# Designing a minibinder against cysteine dioxygenase

Target, cysteine dioxygenase from Eumetazoa: MSRYTRNLVDEGNGKFNVIILCWGEGQGSSIHDHADAHCFLKVLDGRLKETQFAWPSESEPEKPLEPTGSRFYKTNEVNYINDSIGLHRVENVSHSDTAASLHVYIPAFDMCQSFDQRTGHKRKCQVTFCSKYGQRTPYKPSSCTK

Starting binder: MKSRIKKLLKNPKVRKAFEKFMEFVKDDPKDQLFAEVIFYILAGNDSIKEIKEIILELKKEMK

Predicted complex (target, then binder):
């Protein structure tokens, strides 16, 4: 499964994360939350598509997630999301061009949840980095707990 | 620096988040400076190379 890379730029003395994501052609994220943090996303290069989803209803378990809208962000555009707004997936839909984005998480978090669009089921995922401060790390991309 | 940020803060959701962030870091002048530089970067048109240079220079100033 193709995944973007996460590159930690700064940890903000443990209080926030500054991260650059590098998206290859056709690469996208899971549908995920933001662990009660504020998330700013700025497109640095290329274009990204964000699709937003409503949180699964507790009264209607096993229901597919409902998309609530989508939009494109082009270079230098800034988006904001938090858990009160909803869930989202971000994708580089280009099959010919790469993309890059800057992410700021306030406060910092190292766990969030991914959601299965068909069932609304969630699982915890650990946030990991392909590099830190411009140096590669020895470990693999994000993993999820079943 | 402050003029770039004013445009970003025209969006009410971004303004609310910025205000909460500045309250979150209000007790540490180094964190306040870093937060302001981050919003300066968010509001601008800097290249990836320039962003990395801005953050590196900030880290040197913070010791």
């Amino acid at each position: 499964m193709s995944r973007y890379t996460r590159n930690l730029v700064d940890e903000g003395n443990g209080k926030f994360n500054v991260i650059i994501l590098c998206w290859g052609e056709g690469q996208g994220s899971s549908i995920h939350d933001h662990a009660d943090a504020h998330c700013f996303l700025k497109v640095l290069d290329g274009r990204l598509k964000e699709t937003q989803f409503a949180w699964p209803s507790e009264s209607e378990p096993e229901k597919p997630l409902e998309p609530t809208g989508s939009r494109f962000y082009k270079t230098n555009e800034v988006n904001y999301i938090n858990d009160s707004i909803g869930l989202h997936r971000v994708e580089n839909v280009s099959h010919s061009d790469t993309a890059a984005s800057l992410h700021v998480y306030i406060p910092a978090f190292d766990m969030c949840q991914s959601f299965d669009q068909r069932t609304g089921h969630k699982r915890k995922c650990q946030v990991t980095f392909c590099s830190k401060y411009g140096q590669r790390t020895p470990y693999k991309p994000s993993s999820c707990t079943k | 620096m402050k003029s770039r940020i004013k445009k970003l803060l025209k969006n009410p959701k971004v303004r609310k988040a910025f205000e909460k962030f500045m309250e979150f870091v209000k007790d540490d002048p180094k964190d306040q400076l870093f937060a302001e530089v981050i919003f300066y970067i968010l509001a601008g048109n800097d290249s990836i190379k320039e962003i990395k240079e801005i953050i590196l220079e900030l880290k040197k100033e913070m010791k």

Every structure and binding effect described here is computed, not measured.

## 1. Ile41 to Tyr

Assume binder Ile41 is swapped to Tyr. Is binding predicted to drop?

Result: Yes, it is predicted to drop sharply. Ile41, in helix 3, hydrogen-bonds through its backbone to target Lys42, whereas the variant cannot be placed reliably on the target. Tyr has the same backbone groups, so its ring may simply not fit. The starting binder remains the working design.

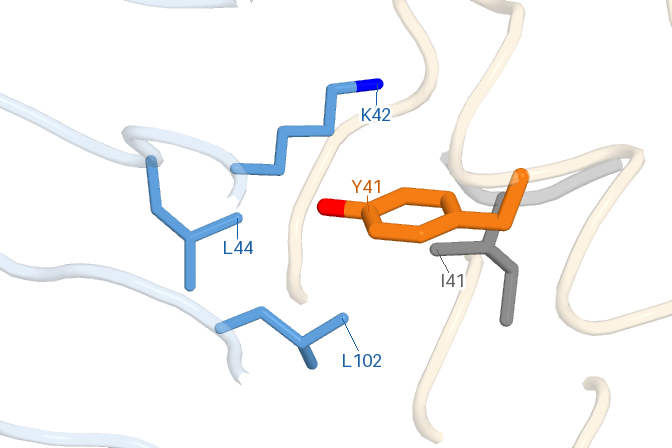
Ile41 to Tyr near target Lys42, Leu44 and Leu102, with the old side chain gray, the new one orange and target residues blue. These views use one predicted model apiece and draw its polar contacts as dashes; only those that persist from model to model count as bonds in the text.

## 2. Phe34 to Val

Does swapping binder Phe34 to Val favour binding or disfavour it?

Result: Neither, the prediction suggests. From helix 3, Phe34 lies against target Asp10, Gly12 and Phe16, while Val reaches only Phe16. That hydrophobic contact may be the one that matters. The working design keeps Phe34.

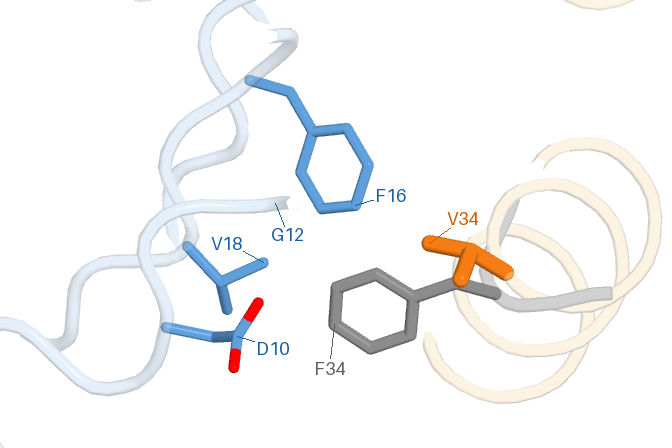
Phe34 to Val beside target Asp10, Gly12, Phe16 and Val18.

## 3. Gly44 to Asn

If the working design acquires Gly44 to Asn, which way does binding move?

Result: Far downward, in the prediction. Binder Gly44, in the loop after helix 3, makes a backbone hydrogen bond to target Lys42. With Asn, no dependable binding arrangement emerges. The loop may need glycine's small size or backbone freedom, and Gly44 stays.

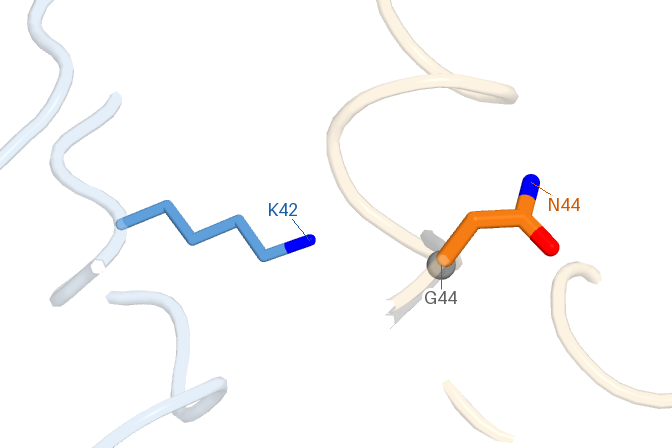
Gly44 to Asn next to target Lys42.

## 4. Leu8 to Ala, Asp46 to Asn, Lys59 to Asn

Assume the binder takes Leu8 to Ala, Asp46 to Asn and Lys59 to Asn together. Is binding predicted to drop?

Result: Yes, it is predicted to drop. Originally, Leu8 in helix 1 touches target Val78, loop residue Asp46 grazes target Lys42 and Asn76, and Lys59 in helix 4 forms a salt bridge with target Asp10. The variant's placement is uncertain. Lost packing or lost charge could be responsible, but the swaps cannot be separated. None is kept.

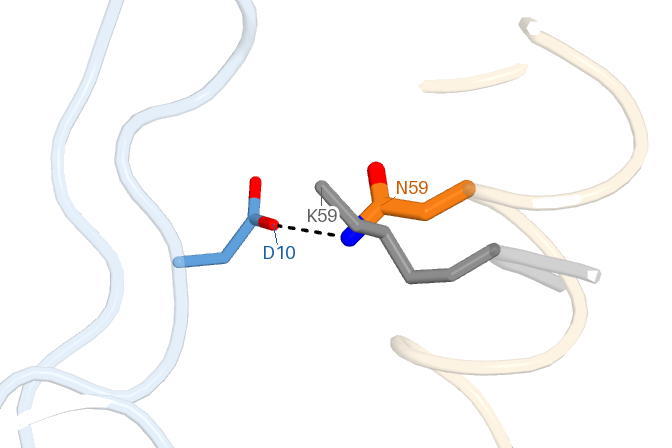
Lys59 to Asn beside target Asp10.

## 5. Val14 to Phe

Does swapping binder Val14 to Phe favour binding or disfavour it?

Result: It favours predicted binding. Val14, in helix 2, only brushes target Phe40 and Tyr80. Phe settles against target Val78, Asn79 and Tyr80, although binder Leu8 loses Val78. The larger ring probably covers this mostly hydrophobic patch better. This variant becomes the working design.

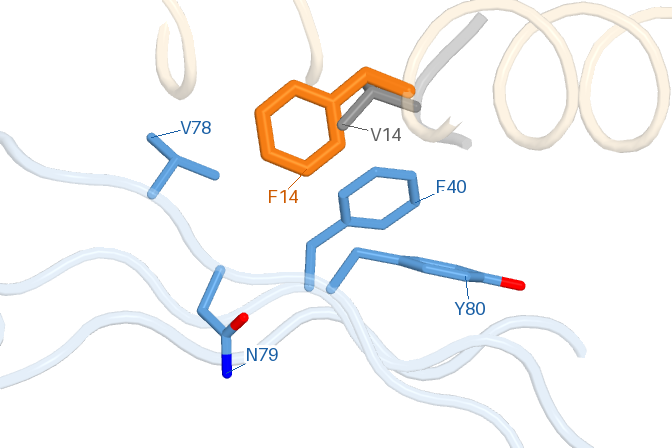
Val14 to Phe among target Phe40, Val78, Asn79 and Tyr80.

## 6. Val25 to Met

Suppose the working design acquires Val25 to Met. Which way does binding move?

Result: Downward, according to the model. Binder Val25, in helix 2, scarcely reaches target Lys15. Met rests against both Lys15 and Phe16 of the target, and binder Leu8 regains target Val78. These added contacts do not explain the decline. Val25 stays.

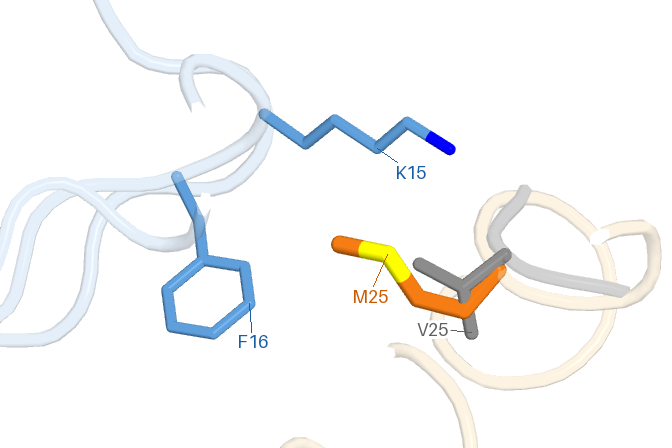
Val25 to Met beside target Lys15 and Phe16.

## 7. Leu42 to Tyr

Assume binder Leu42 is swapped to Tyr. Is binding predicted to drop?

Result: Yes, a large drop is predicted. Leu42, in helix 3, sits against target Phe40, and with Tyr the model finds no convincing complex. A bulky ring with a polar hydroxyl probably suits this hydrophobic spot poorly. Leu42 is retained.

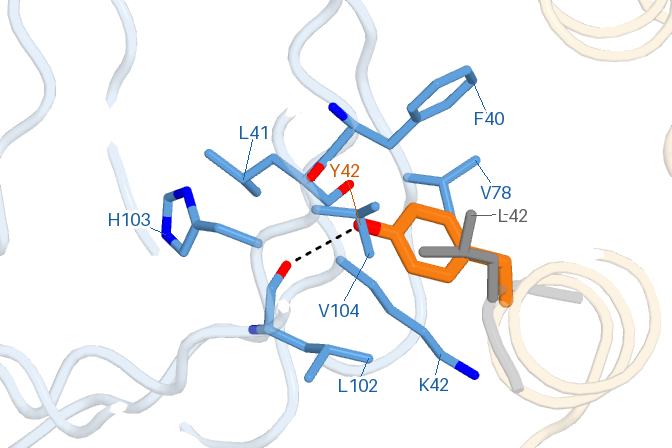
Leu42 to Tyr with nearby target residues, including Phe40, Lys42, Val78, Leu102 and Val104.

## 8. Leu8 to Asn, Ile41 to Thr, Ile55 to Glu

Do the binder swaps Leu8 to Asn, Ile41 to Thr and Ile55 to Glu together favour binding or disfavour it?

Result: They strongly disfavour predicted binding. Beforehand, Leu8 has no consistent target partner, Ile41 makes its backbone bond to target Lys42, and Ile55 in helix 4 touches target Asp10. The variant has no trustworthy placement. Each swap makes a hydrophobic position polar, and Glu55 might repel Asp10, but no single cause is isolated. All are discarded.

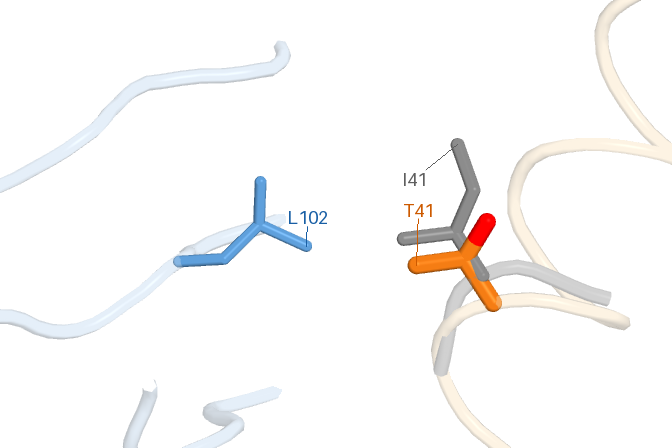
Ile41 to Thr near target Leu102.

## 9. Lys52 to Tyr

If the working design acquires Lys52 to Tyr, where does binding go?

Result: Upward, by prediction. Binder Lys52, in helix 4, just skims target Ile20, whereas Tyr lies against target Val9, Ile20 and Gly134. A broad ring plausibly suits these nonpolar neighbours better than a flexible, charged chain. Elsewhere, binder Leu8 recovers target Val78, while binder Lys20 and Asn45 lose their packing against target His38 and Asn76, respectively. Tyr52 joins the working design.

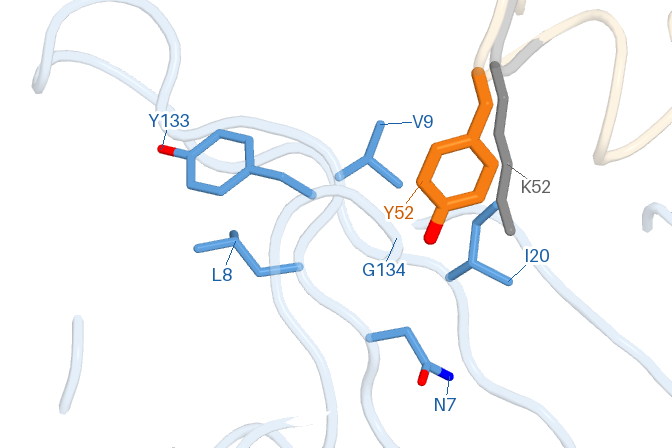
Lys52 to Tyr with nearby target residues, including Val9, Ile20, Tyr133 and Gly134.

## 10. Ala17 to Gly

Assume binder Ala17 is swapped to Gly. Is binding predicted to drop?

Result: No, it is predicted to rise. Ala17, in helix 2, presses against target Phe40 and Tyr80, which Gly hardly touches. However, binder Lys20 now meets target His38, binder Phe21 reaches target Phe40, and binder Asp28 forms a salt bridge with target Lys15. Binder Phe14 gives up target Asn79 and Tyr80, and binder Ile48 loses target Leu44. Removing the methyl group may let the helix seat differently, offsetting glycine's usual cost to helix stability. Gly17 is carried forward.

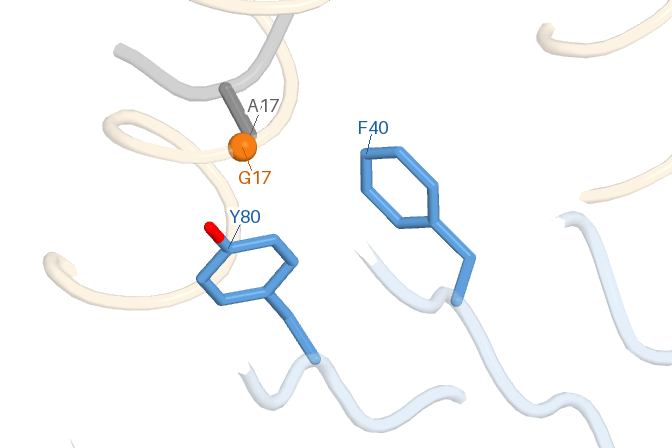
Ala17 to Gly facing target Phe40 and Tyr80.

## 11. Phe39 to Tyr

Does swapping binder Phe39 to Tyr favour binding or disfavour it?

Result: It disfavours predicted binding. Either ring at this helix 3 position contacts target Phe40. With Tyr, binder Phe21 loses Phe40 and binder Leu8 loses target Val78, while binder Phe14 regains target Asn79 and Tyr80. The added hydroxyl may disturb the packing around Phe40. Phe39 stays.

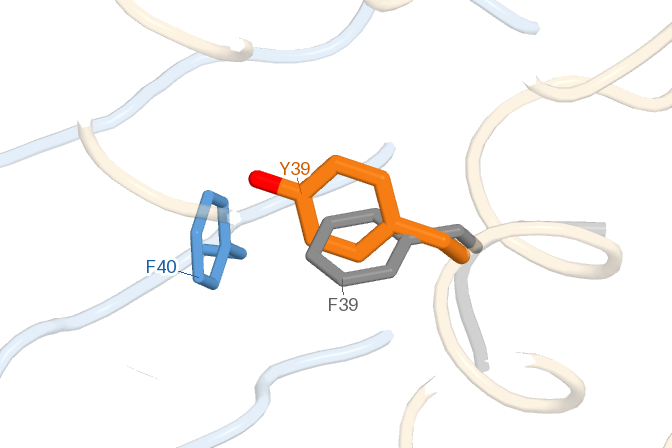
Phe39 to Tyr beside target Phe40.

## 12. Lys16 to Leu, Phe18 to Tyr, Ile51 to Val

Suppose the working design acquires Lys16 to Leu, Phe18 to Tyr and Ile51 to Val. Which way does binding move?

Result: Upward, in the model. In helix 2, Lys16's hydrogen bond to target Ser84 gives way to Leu resting on target Tyr80, and position 18 only grazes target Phe40 with either ring. In helix 4, Ile51's contact with target Leu44 becomes Val's faint touch on target Ile20, Leu44 and Leu102. Binder Ile48 shifts from target Ile20 to Leu44 and Ala100, and binder Tyr52 loses a contact with target Tyr133.

The new hydrophobic packing may help, but no swap can be credited alone. All three enter the working design.

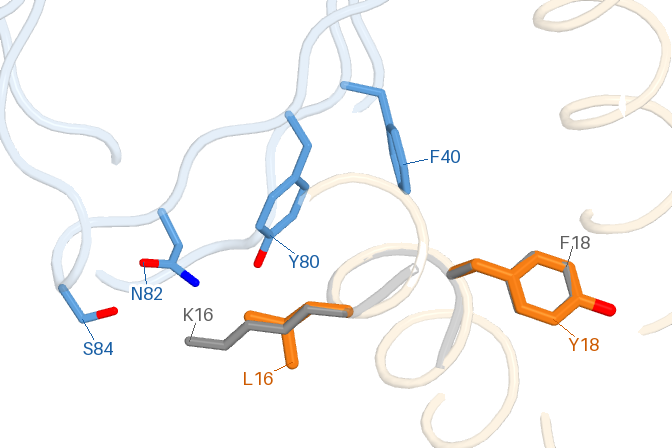
Lys16 to Leu and Phe18 to Tyr near target Phe40, Tyr80, Asn82 and Ser84.

## 13. Ile48 to Pro

Assume binder Ile48 is swapped to Pro. Is binding predicted to drop?

Result: No, it is predicted to stay about level. Ile48 contacts target Leu44 and Ala100, and Pro keeps only Leu44. Binder Leu42, Val51 and Ile55 gain packing against target Lys42, Ile20 and Val18, respectively, perhaps compensating. Proline is also often tolerated near the start of a helix, as here in helix 4. The working design keeps Ile48.

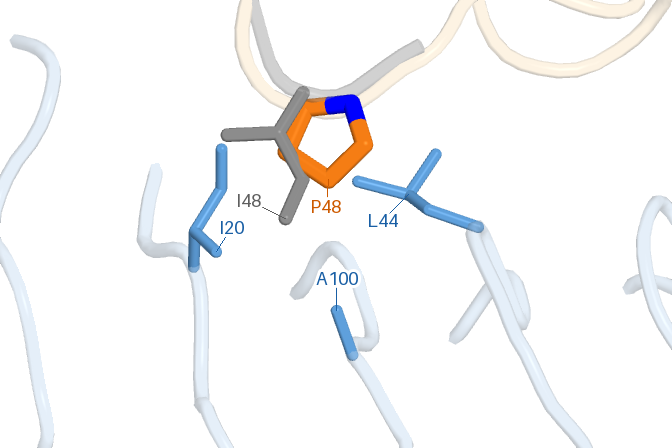
Ile48 to Pro near target Ile20, Leu44 and Ala100.

## 14. Lys60 to Glu

Does swapping binder Lys60 to Glu favour binding or disfavour it?

Result: Neither, as far as the prediction shows. This helix 4 position makes no lasting target contact with either side chain, which probably explains why reversing its charge matters so little. Lys60 stays.

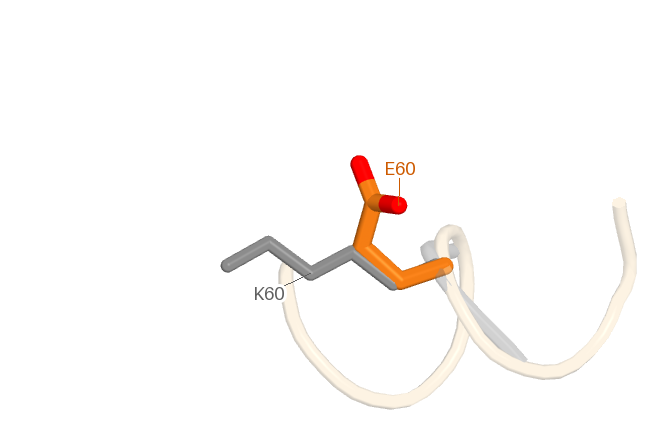
Lys60 to Glu, with no target residue close enough to be drawn.

## 15. Phe24 to Val

If the working design acquires Phe24 to Val, which direction does binding take?

Result: Downward, the model predicts. Binder Phe24, in helix 2, spans target Lys15, Ile106 and Pro107, and Val falls short of Pro107. Binder Asp28 loses its salt bridge to target Lys15, and binder Asp31 loses its packing there. Target Tyr80 trades binder Leu16 for binder Lys13 and Phe14, the latter also regaining target Asn79. The large ring probably steadies the interface around Lys15, and Phe24 is retained.

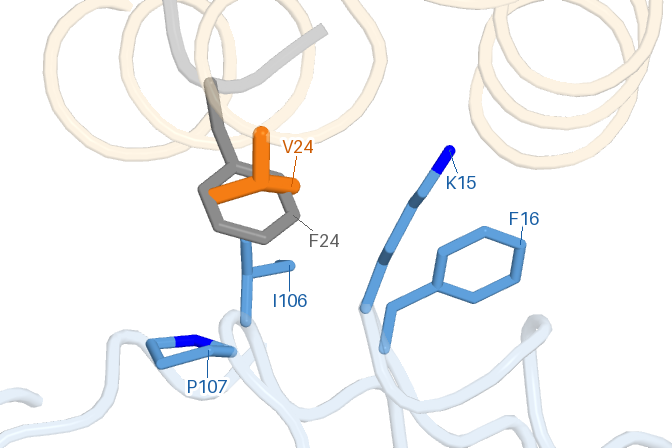
Phe24 to Val beside target Lys15, Phe16, Ile106 and Pro107.

## 16. Ile41 to Tyr

Assume the current working design takes Ile41 to Tyr. Is binding predicted to drop?

Result: Yes, a steep drop is predicted. Binder Ile41 still makes its backbone bond to target Lys42, and with Tyr the complex is again unresolved. As in variant 1, the ring may be too large. Ile41 stays.

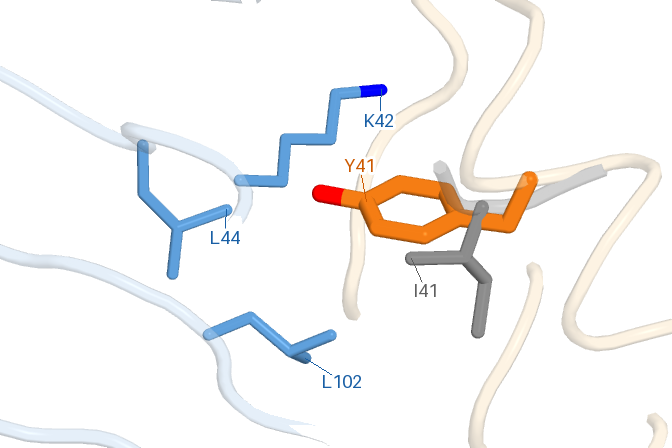
Ile41 to Tyr near target Lys42, Leu44 and Leu102.

## The best design

Variant 12 is the best overall, with a confidently modelled interface and predicted binding far above the start. It carries Val14 to Phe, Lys16 to Leu, Ala17 to Gly, Phe18 to Tyr, Ile51 to Val and Lys52 to Tyr.

Final binder: MKSRIKKLLKNPKFRLGYEKFMEFVKDDPKDQLFAEVIFYILAGNDSIKEVYEIILELKKEMK

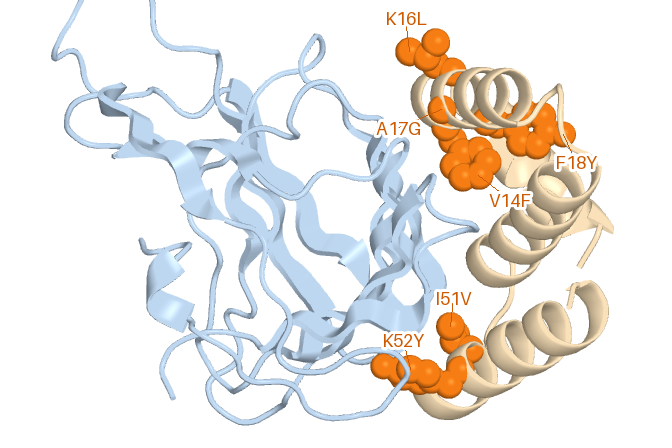
The final complex, with the target pale blue, the binder pale orange and side chains that differ from the start as orange spheres.

## What the target wants

The predictions favour hydrophobic coverage of the target's strands. Binder Phe14, Phe21, Phe39 and Leu42 surround target Phe40, with tiny Gly17 preferred to Ala nearby. Binder Leu16 covers target Tyr80, and binder Ile38 meets target Val18 and Val104. Aromatic rings suit binder position 14, at target Val78, position 24, at target Ile106 and Pro107, and position 52, at target Val9 and Ile20.

Polar contacts complete the modelled interface. The backbones of binder Ile41, Leu42 and Gly44 hydrogen-bond to target Lys42. Acidic binder Asp28 and Asp31 pair with target Lys15, and basic binder Lys59 with target Asp10.

The predictions argue most strongly against Tyr at binder positions 41 and 42 and Asn at 44. They also disfavour Val24, Met25, Tyr39 and the tested combinations that strip hydrophobic or charged side chains. Val34, Pro48 and Glu60 appear tolerated in the binder, without predicted benefit.